# Side-chain swaps in a nanobody designed against CheW

The target is CheW, a chemotaxis protein from a Chloroflexota bacterium, or possibly one domain of it. The site spans several strands, neighboring loops and the chain's C-terminal end.

Target sequence: MTVDVLLLPIDDELYAVPLASVREVMPKPRTTHLPTAPDSVIGLVNVRGEIVPLFDVTTLNGTGATHKTRFAAIVEVAEGAAGLAVSGPPVSDELGERVRDSETAAGRGVYRQGERLATLLDLETLLAGAH

Starting nanobody: QVQLVESGGGSVQAGGSLRLSCAASGKTSRIGVYGWFRQAPGKEREGVAALLKPLNLTYYADSVKGRFTVSLDNAKNTVYLQMNSLKPEDTALYYCAAVTVTATGDYDISMDDYWGQGTQVTVSA

Predicted complex (target, then binder):
């Protein structure tokens, strides 16, 4: 059984989210910084009149530092829309074969994606950690 | 266009609890962020806690995590800061802040900040 995903490149790491959760991808999002927010919250973006918080995926997942935002993937979760900041162009694909469990709470497995490995993210768990 | 009034400050012994309130009035429908800040004598003002209304996200300074809780009563336009296990280091003037967040066009955001006058919290050893 295959799952369609959006691949999210962040430096040398690759993440995946279910394509069905993705509303759109914005290149070069214009972000407005929130001074009191943790590093995992880059700021706010206006998505055609809707104010959406933008998150650093690696900081939320506990695996990295903040990165330069080149794109935002706008995703739907139960409580509304969220932006995921990435450093390279997202691409859609079928998720490959599962090769192991993820080491992080928001990971739902590590998958072979061509010559790379991609971590499938549980968006609800990932965003619950935005403290 | 937004007014903020804090209350609930006072004196308490270490280990005690206080609950601060911040009543917002005026054009409160545009508030996207509530914040609590504090300033001790001779120190710079620091962020303590924040609530971002999109996705209802809460944030805390490391020094208060696990002890303080921010919450919002939307019907009353009142944000709270529950402070438990208070320490003398928590002694400060506590300020409520609100940020209005307005989409302008398809991609721009306009923000304005509003501040209360502050409420004193004193924690004795």
């Amino acid at each position: 059984m295959t799952v369609d995903v959006l691949l999210l490149p962040i430096d040398d790491e690759l993440y995946a989210v279910p394509l069905a959760s993705v509303r759109e991808v914005m290149p070069k999002p214009r972000t407005t910084h929130l001074p009191t927010a943790p590093d995992s919250v880059i700021g706010l973006v206006n998505v055609r009149g809707e104010i959406v918080p933008l998150f650093d995926v690696t900081t939320l997942n506990g695996t990295g530092a903040t990165h330069k935002t080149r794109f935002a993937a706008i995703v739907e979760v139960a409580e509304g829309a969220a932006g995921l900041a990435v450093s390279g162009p997202p691409v859609s694909d079928e998720l490959g074969e599962r090769v192991r469990d993820s080491e992080t709470a928001a990971g739902r497995g590590v998958y072979r994606q061509g010559e790379r490995l991609a971590t499938l993210l549980d968006l609800e768990t990932l965003l619950a950690g935005a403290h | 266009q937004v007014q903020l009034v804090e209350s609930g400050g006072g004196s308490v012994q270490a280990g005690g609890s206080l609950r601060l309130s911040c009543a917002a009035s005026g054009k409160t429908s545009r508030i996207g962020v509530y914040g609590w800040f504090r300033q001790a004598p001779g120190k710079e003002r620091e962020g303590v806690a924040a609530l971002l209304k999109p996705l209802n996200l809460t944030y805390y300074a490391d020094s208060v995590k696990g002890r303080f809780t921010v919450s919002l009563d939307n019907a009353k336009n009142t944000v709270y800061l529950q402070m438990n296990s208070l320490k003398p280091e928590d002694t400060a003037l506590y300020y409520c802040a609100a940020v209005t967040v307005t989409a302008t066009g398809d991609y721009d955001i306009s923000m304005d900040d509003y501040w209360g006058q502050g409420t004193q919290v004193t924690v004795s050893a």

Residues are numbered sequentially along each chain, without an antibody numbering scheme. All structures and binding effects are computed estimates, untested by experiment.

## 1. p.Leu52Tyr/p.Leu55Gln

In the binder's CDR2, Leu52 contacts target Leu34 and Leu44, while Leu55 lies against target Pro53, Phe55, Glu79, Gly80 and Ala82. The variant ranks lower than the starting design. Both replacements form hydrogen bonds, but Tyr52 loses Leu44 and Gln55 retains only Phe55 from the old patch. Polar bonds may compensate poorly for lost packing, though neither swap is isolated.

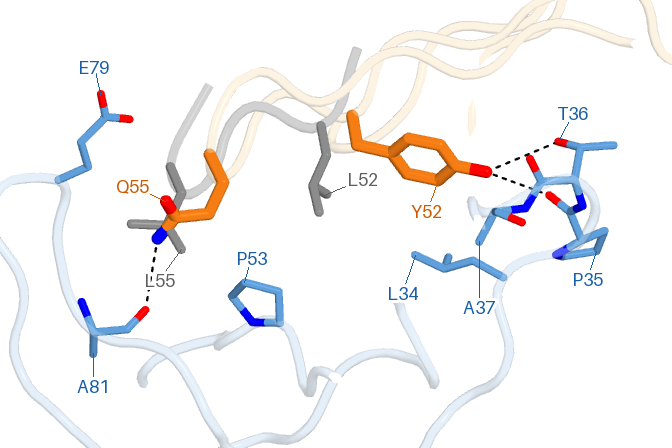
Swaps p.Leu52Tyr/p.Leu55Gln near target Leu34, Thr36, Pro53 and Ala81, with old side chains gray, new ones orange and target residues blue. In every panel, a dashed line is a polar contact in that particular model; the description keeps to bonds found in a majority of the models.

## 2. p.Gly105Thr/p.Asp108Tyr

In CDR3, Gly105 and Asp108 make backbone hydrogen bonds to target Asn46, and Asp108 forms a salt bridge with target Arg30. Computed binding is essentially unchanged, and the starting design stays. Tyr108 packs against Arg30 and hydrogen-bonds to it, while binder Thr104 takes over Gly105's bond. These gains may offset lost contacts with target Arg48 and Met26.

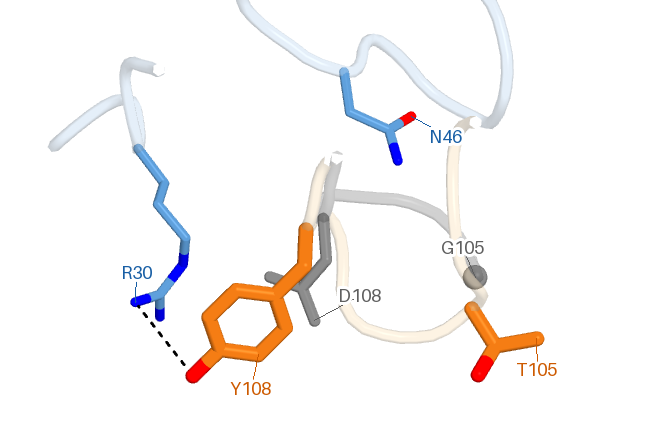
Swaps p.Gly105Thr/p.Asp108Tyr beside target Arg30 and Asn46.

## 3. p.Ile109Pro

Ile109 in CDR3 rests on target Thr32, Leu44, Val45, Asn46 and Ile51. The variant ranks far worse, with no reliably modeled binding arrangement. Proline shortens the side chain's reach and restricts the backbone, which this version of the loop may not accommodate.

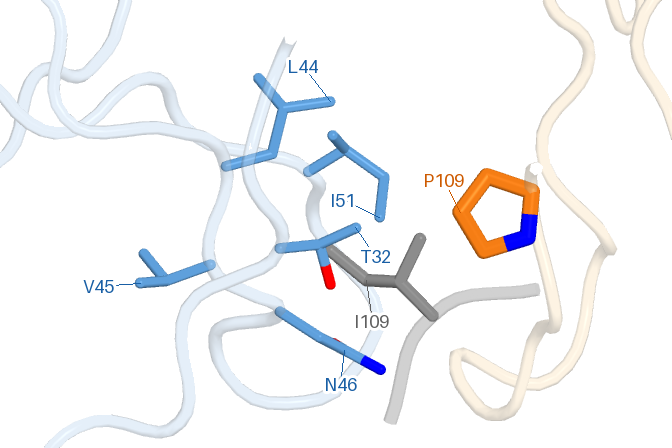
Swap p.Ile109Pro, overlaid on the earlier pose, with target Thr32, Leu44, Val45, Asn46 and Ile51.

## 4. p.Tyr107Thr/p.Asp108Phe

Binder Tyr107 touches target Met26 and hydrogen-bonds to target Arg48, while Asp108 pairs with target Arg30. The combination is expected to enhance affinity and becomes the running best. Thr107 only grazes the target, whereas Phe108 packs against Arg30 and keeps the backbone bond to Asn46. An aromatic ring lying along arginine may adequately replace the salt bridge, but the credit belongs to the pair.

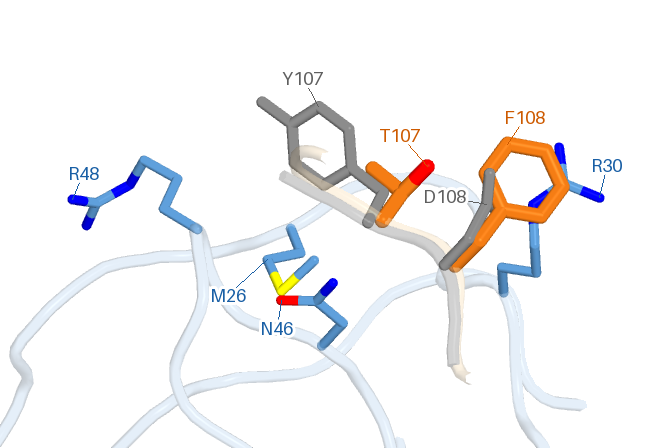
Swaps p.Tyr107Thr/p.Asp108Phe with target Met26, Arg30, Asn46 and Arg48.

## 5. p.Pro54Gly/p.Met111Tyr

Pro54 in CDR2 meets target Pro53, and Met111 in CDR3 meets target Thr32. Computed binding goes down sharply. Tyr111 additionally reaches target Leu34 and Pro35, but Gly54 leaves Pro53, and binder Leu52 and Leu55 lose some packing. Glycine may loosen CDR2, tyrosine may fit poorly, or both.

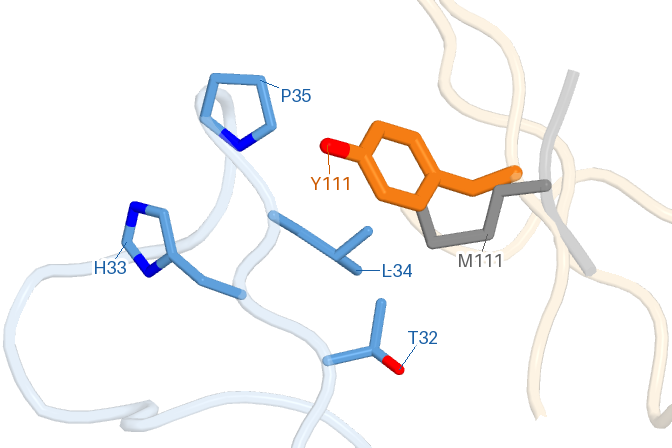
Swap p.Met111Tyr beside target Thr32, His33, Leu34 and Pro35.

## 6. p.Tyr59Leu

Tyr59 in CDR2 lies against target Ala37 and Pro38. The variant is predicted to bind worse. Leu59 retains only Pro38, suggesting that a smaller aliphatic side chain covers this loop less well than a flat ring.

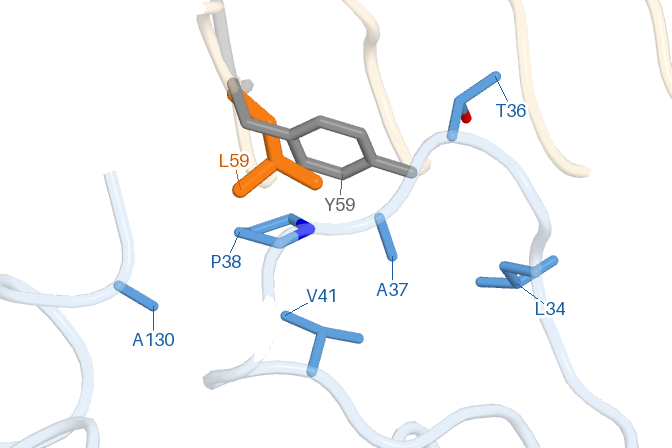
Swap p.Tyr59Leu near target Thr36, Ala37, Pro38 and Val41.

## 7. p.Thr107Asp

Binder Thr107 makes only glancing contact with target Arg30 and Asn46. The variant ranks about level with the running best and is not retained. Asp107 touches Arg30 without forming a salt bridge, so the added charge seems to offer little.

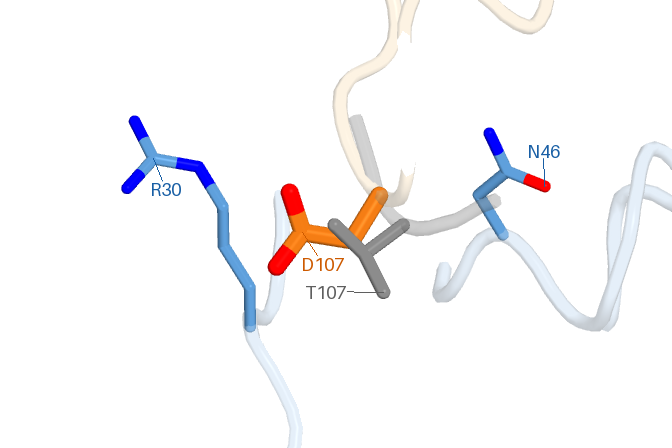
Swap p.Thr107Asp beside target Arg30 and Asn46.

## 8. p.Leu55Asn

Binder Leu55 nestles among target Pro53, Phe55 and the Glu79–Ala82 segment. This variant ranks much lower, and its placement on CheW is uncertain. Asparagine is close to leucine in size, so its polar amide probably suits this largely nonpolar patch poorly.

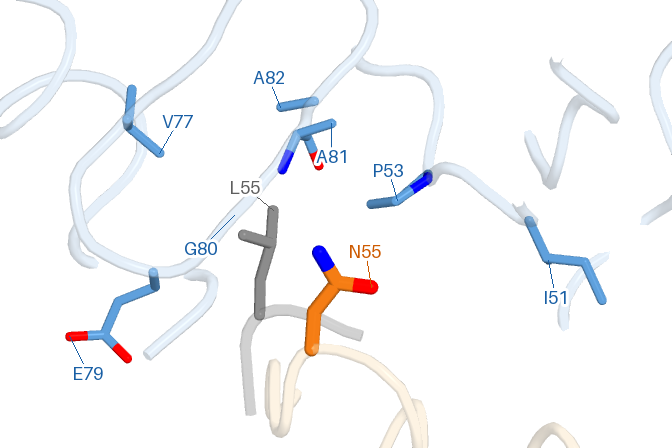
Swap p.Leu55Asn with target Pro53, Val77 and Glu79–Ala82.

## 9. p.Thr107Asp/p.Met111Tyr

Binder Thr107 skims target Arg30 and Asn46, and Met111 contacts target Thr32. The pair is expected to reduce affinity greatly. The replacements touch the same partners, so the contacts leave the drop unexplained. Because p.Thr107Asp alone is neutral, Tyr111 is the likelier cause, consistent with variant 5.

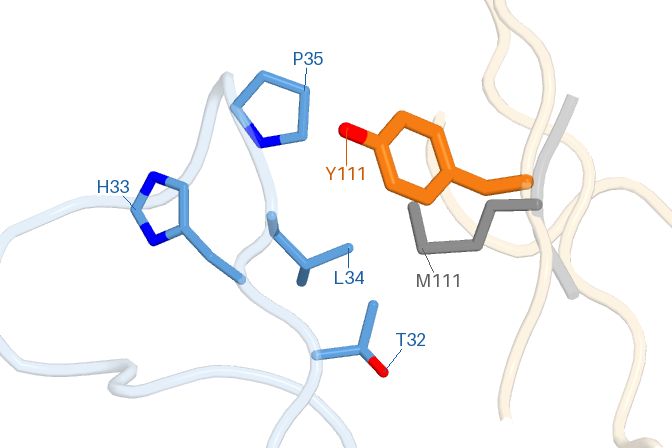
Swap p.Met111Tyr with target Thr32, His33, Leu34 and Pro35.

## 10. p.Leu57Gly

Leu57 in CDR2 packs against target Phe55 and Ala130. Computed binding goes down. Gly57 forms a backbone hydrogen bond with Ala130, but the side-chain packing disappears and binder Leu55 loses target Ala81 and Ala82. The new bond apparently cannot replace that hydrophobic cover.

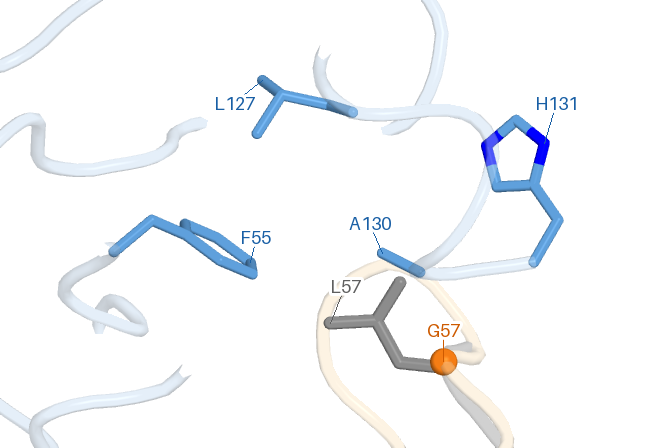
Swap p.Leu57Gly near target Phe55, Leu127, Ala130 and His131.

## 11. p.Ile109Pro

Binder Ile109, now preceded by Thr107 and Phe108, contacts target Thr32, Leu44–Asn46 and Ile51. The variant ranks higher and becomes the running best. The nanobody shifts on the target, leaving Pro109 against Asn46 alone, while binder Val33 gains target Leu44 and framework Phe37 moves from target Thr36 to Pro35. The contrast with variant 3 suggests that the changed neighbors let the loop accept proline in a different pose.

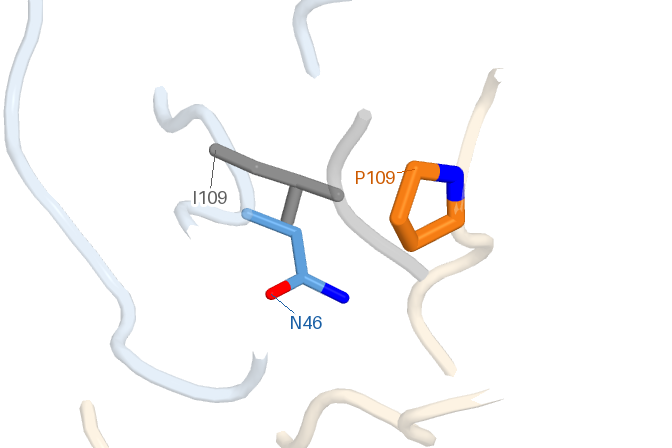
Swap p.Ile109Pro beside target Asn46, with the old binder overlaid on the new pose.

## 12. p.Tyr59Met/p.Phe108Gln

Binder Tyr59 now covers target Thr36, Ala37, Pro38 and Val41 and hydrogen-bonds to the Ala130 backbone, while Phe108 lies on target Arg30. Predicted binding is far worse. The pose moves again: Met59 keeps only Ala37 and Pro38, and Gln108 trades Arg30 for a bond to the target's Thr31 backbone. Losing either ring could contribute.

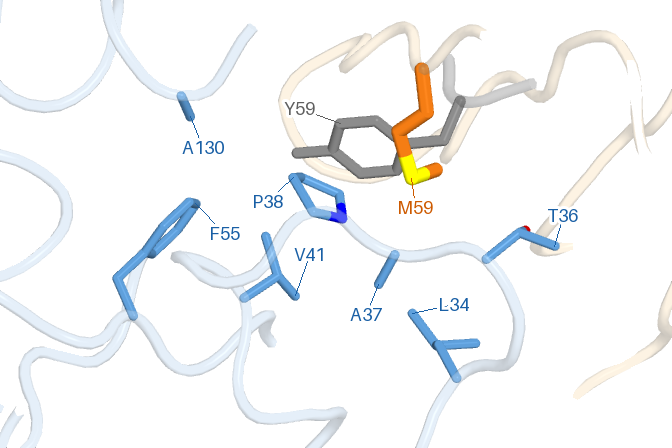
Swap p.Tyr59Met with target Thr36, Ala37, Pro38, Val41 and Ala130.

## 13. p.Gly32Gln

Gly32 in CDR1 lightly brushes target Ile51. The variant ranks far lower, and modeling yields no dependable complex. Glutamine may lack room here, or the loop may need a backbone shape that favors glycine.

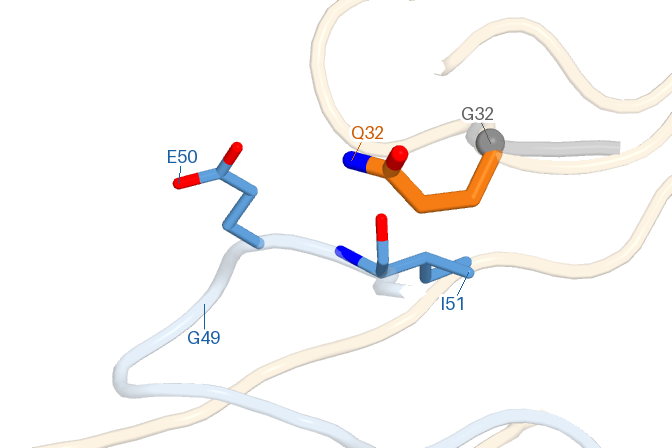
Swap p.Gly32Gln, overlaid on the earlier pose, near target Gly49, Glu50 and Ile51.

## 14. p.Ser110Asp

Ser110 in CDR3 has marginal contact with target Asn46. Computed binding goes down steeply. Asp110 makes a backbone bond to Asn46, but binder Met111 loses target Thr32 and binder Leu55 loses its bond to target His131. The carboxylate forms no salt bridge and may be costly to hold near the interface.

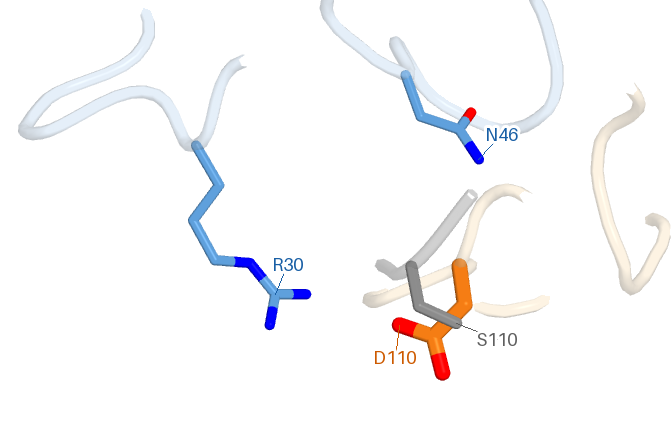
Swap p.Ser110Asp near target Arg30 and Asn46.

## 15. p.Val101Ala

Val101 in CDR3 sits against target Asn46, Gly49 and Ile51. The swap ranks better and joins the running best. Ala101 keeps these partners, binder Val99 gains Ile51, and Ser110 adds a backbone bond to Asn46, although Leu55's bond to target His131 is lost. The smaller side chain probably lets CDR3 settle closer.

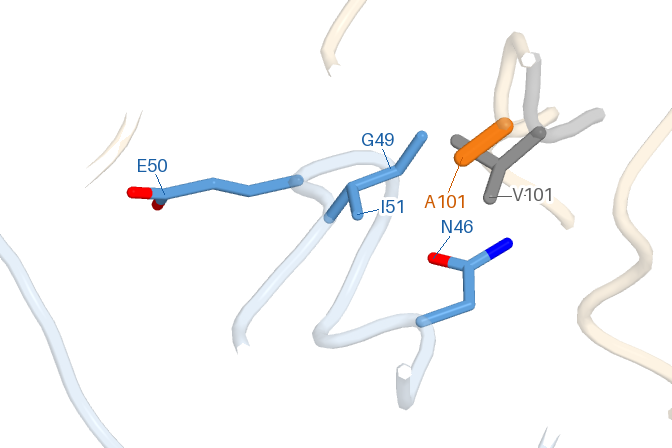
Swap p.Val101Ala with target Asn46, Gly49, Glu50 and Ile51.

## 16. p.Leu55Tyr

Binder Leu55 contacts target Phe55, Glu79 and Gly80, with a backbone hydrogen bond to Glu79. The variant is predicted to bind much worse. Tyr55 reaches more widely and bonds to the target's Gly80–Ala82 backbone, yet it leaves Phe55, and binder Pro54 loses target Pro53. Its bulk and polar tip may disturb the seating of CDR2.

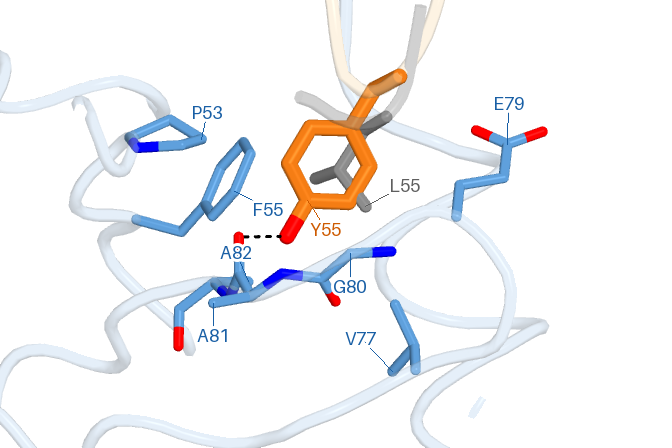
Swap p.Leu55Tyr with target Pro53, Phe55, Val77 and Glu79–Ala82.

## The resulting design

Variant 15 is the overall best, carrying p.Val101Ala/p.Tyr107Thr/p.Asp108Phe/p.Ile109Pro, all in CDR3. It ranks far higher than the starting design, and its interface is modeled with confidence.

Final sequence: QVQLVESGGGSVQAGGSLRLSCAASGKTSRIGVYGWFRQAPGKEREGVAALLKPLNLTYYADSVKGRFTVSLDNAKNTVYLQMNSLKPEDTALYYCAAVTATATGDTFPSMDDYWGQGTQVTVSA

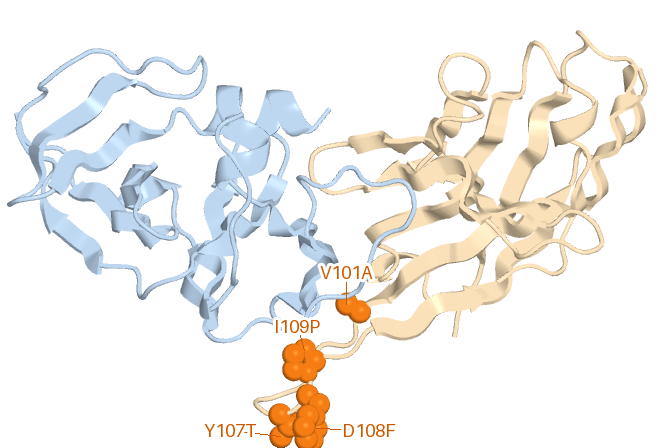
The final complex, with CheW pale blue, the nanobody pale orange and side chains that differ from the start as orange spheres.

## What the predictions favor against CheW

The predictions favor a largely hydrophobic CDR2: leucines at binder positions 55 and 57 around target Phe55, and tyrosine at 59 across the target's Thr36–Val41 loop. Binder Leu52 and Pro54 complete this surface at target Leu34 and Pro53, although both are changed only alongside other swaps.

In CDR3, they favor a compact fit around target Asn46 and Ile51, with alanine at 101 and backbone bonds from Thr102 and Ser110 to Asn46. Proline at 109 is favored only once Thr107 and Phe108 are present, and the salt bridge to target Arg30 appears dispensable. Methionine suits position 111, where it finally lies along target Leu44–Asn46.

The swaps to avoid are polar or larger residues at binder position 55, smaller ones at 57 or 59, glutamine for Gly32, aspartate at 110 and probably tyrosine at 111. Extra hydrogen bonds do not improve predicted binding in these variants when they come at the expense of existing nonpolar packing.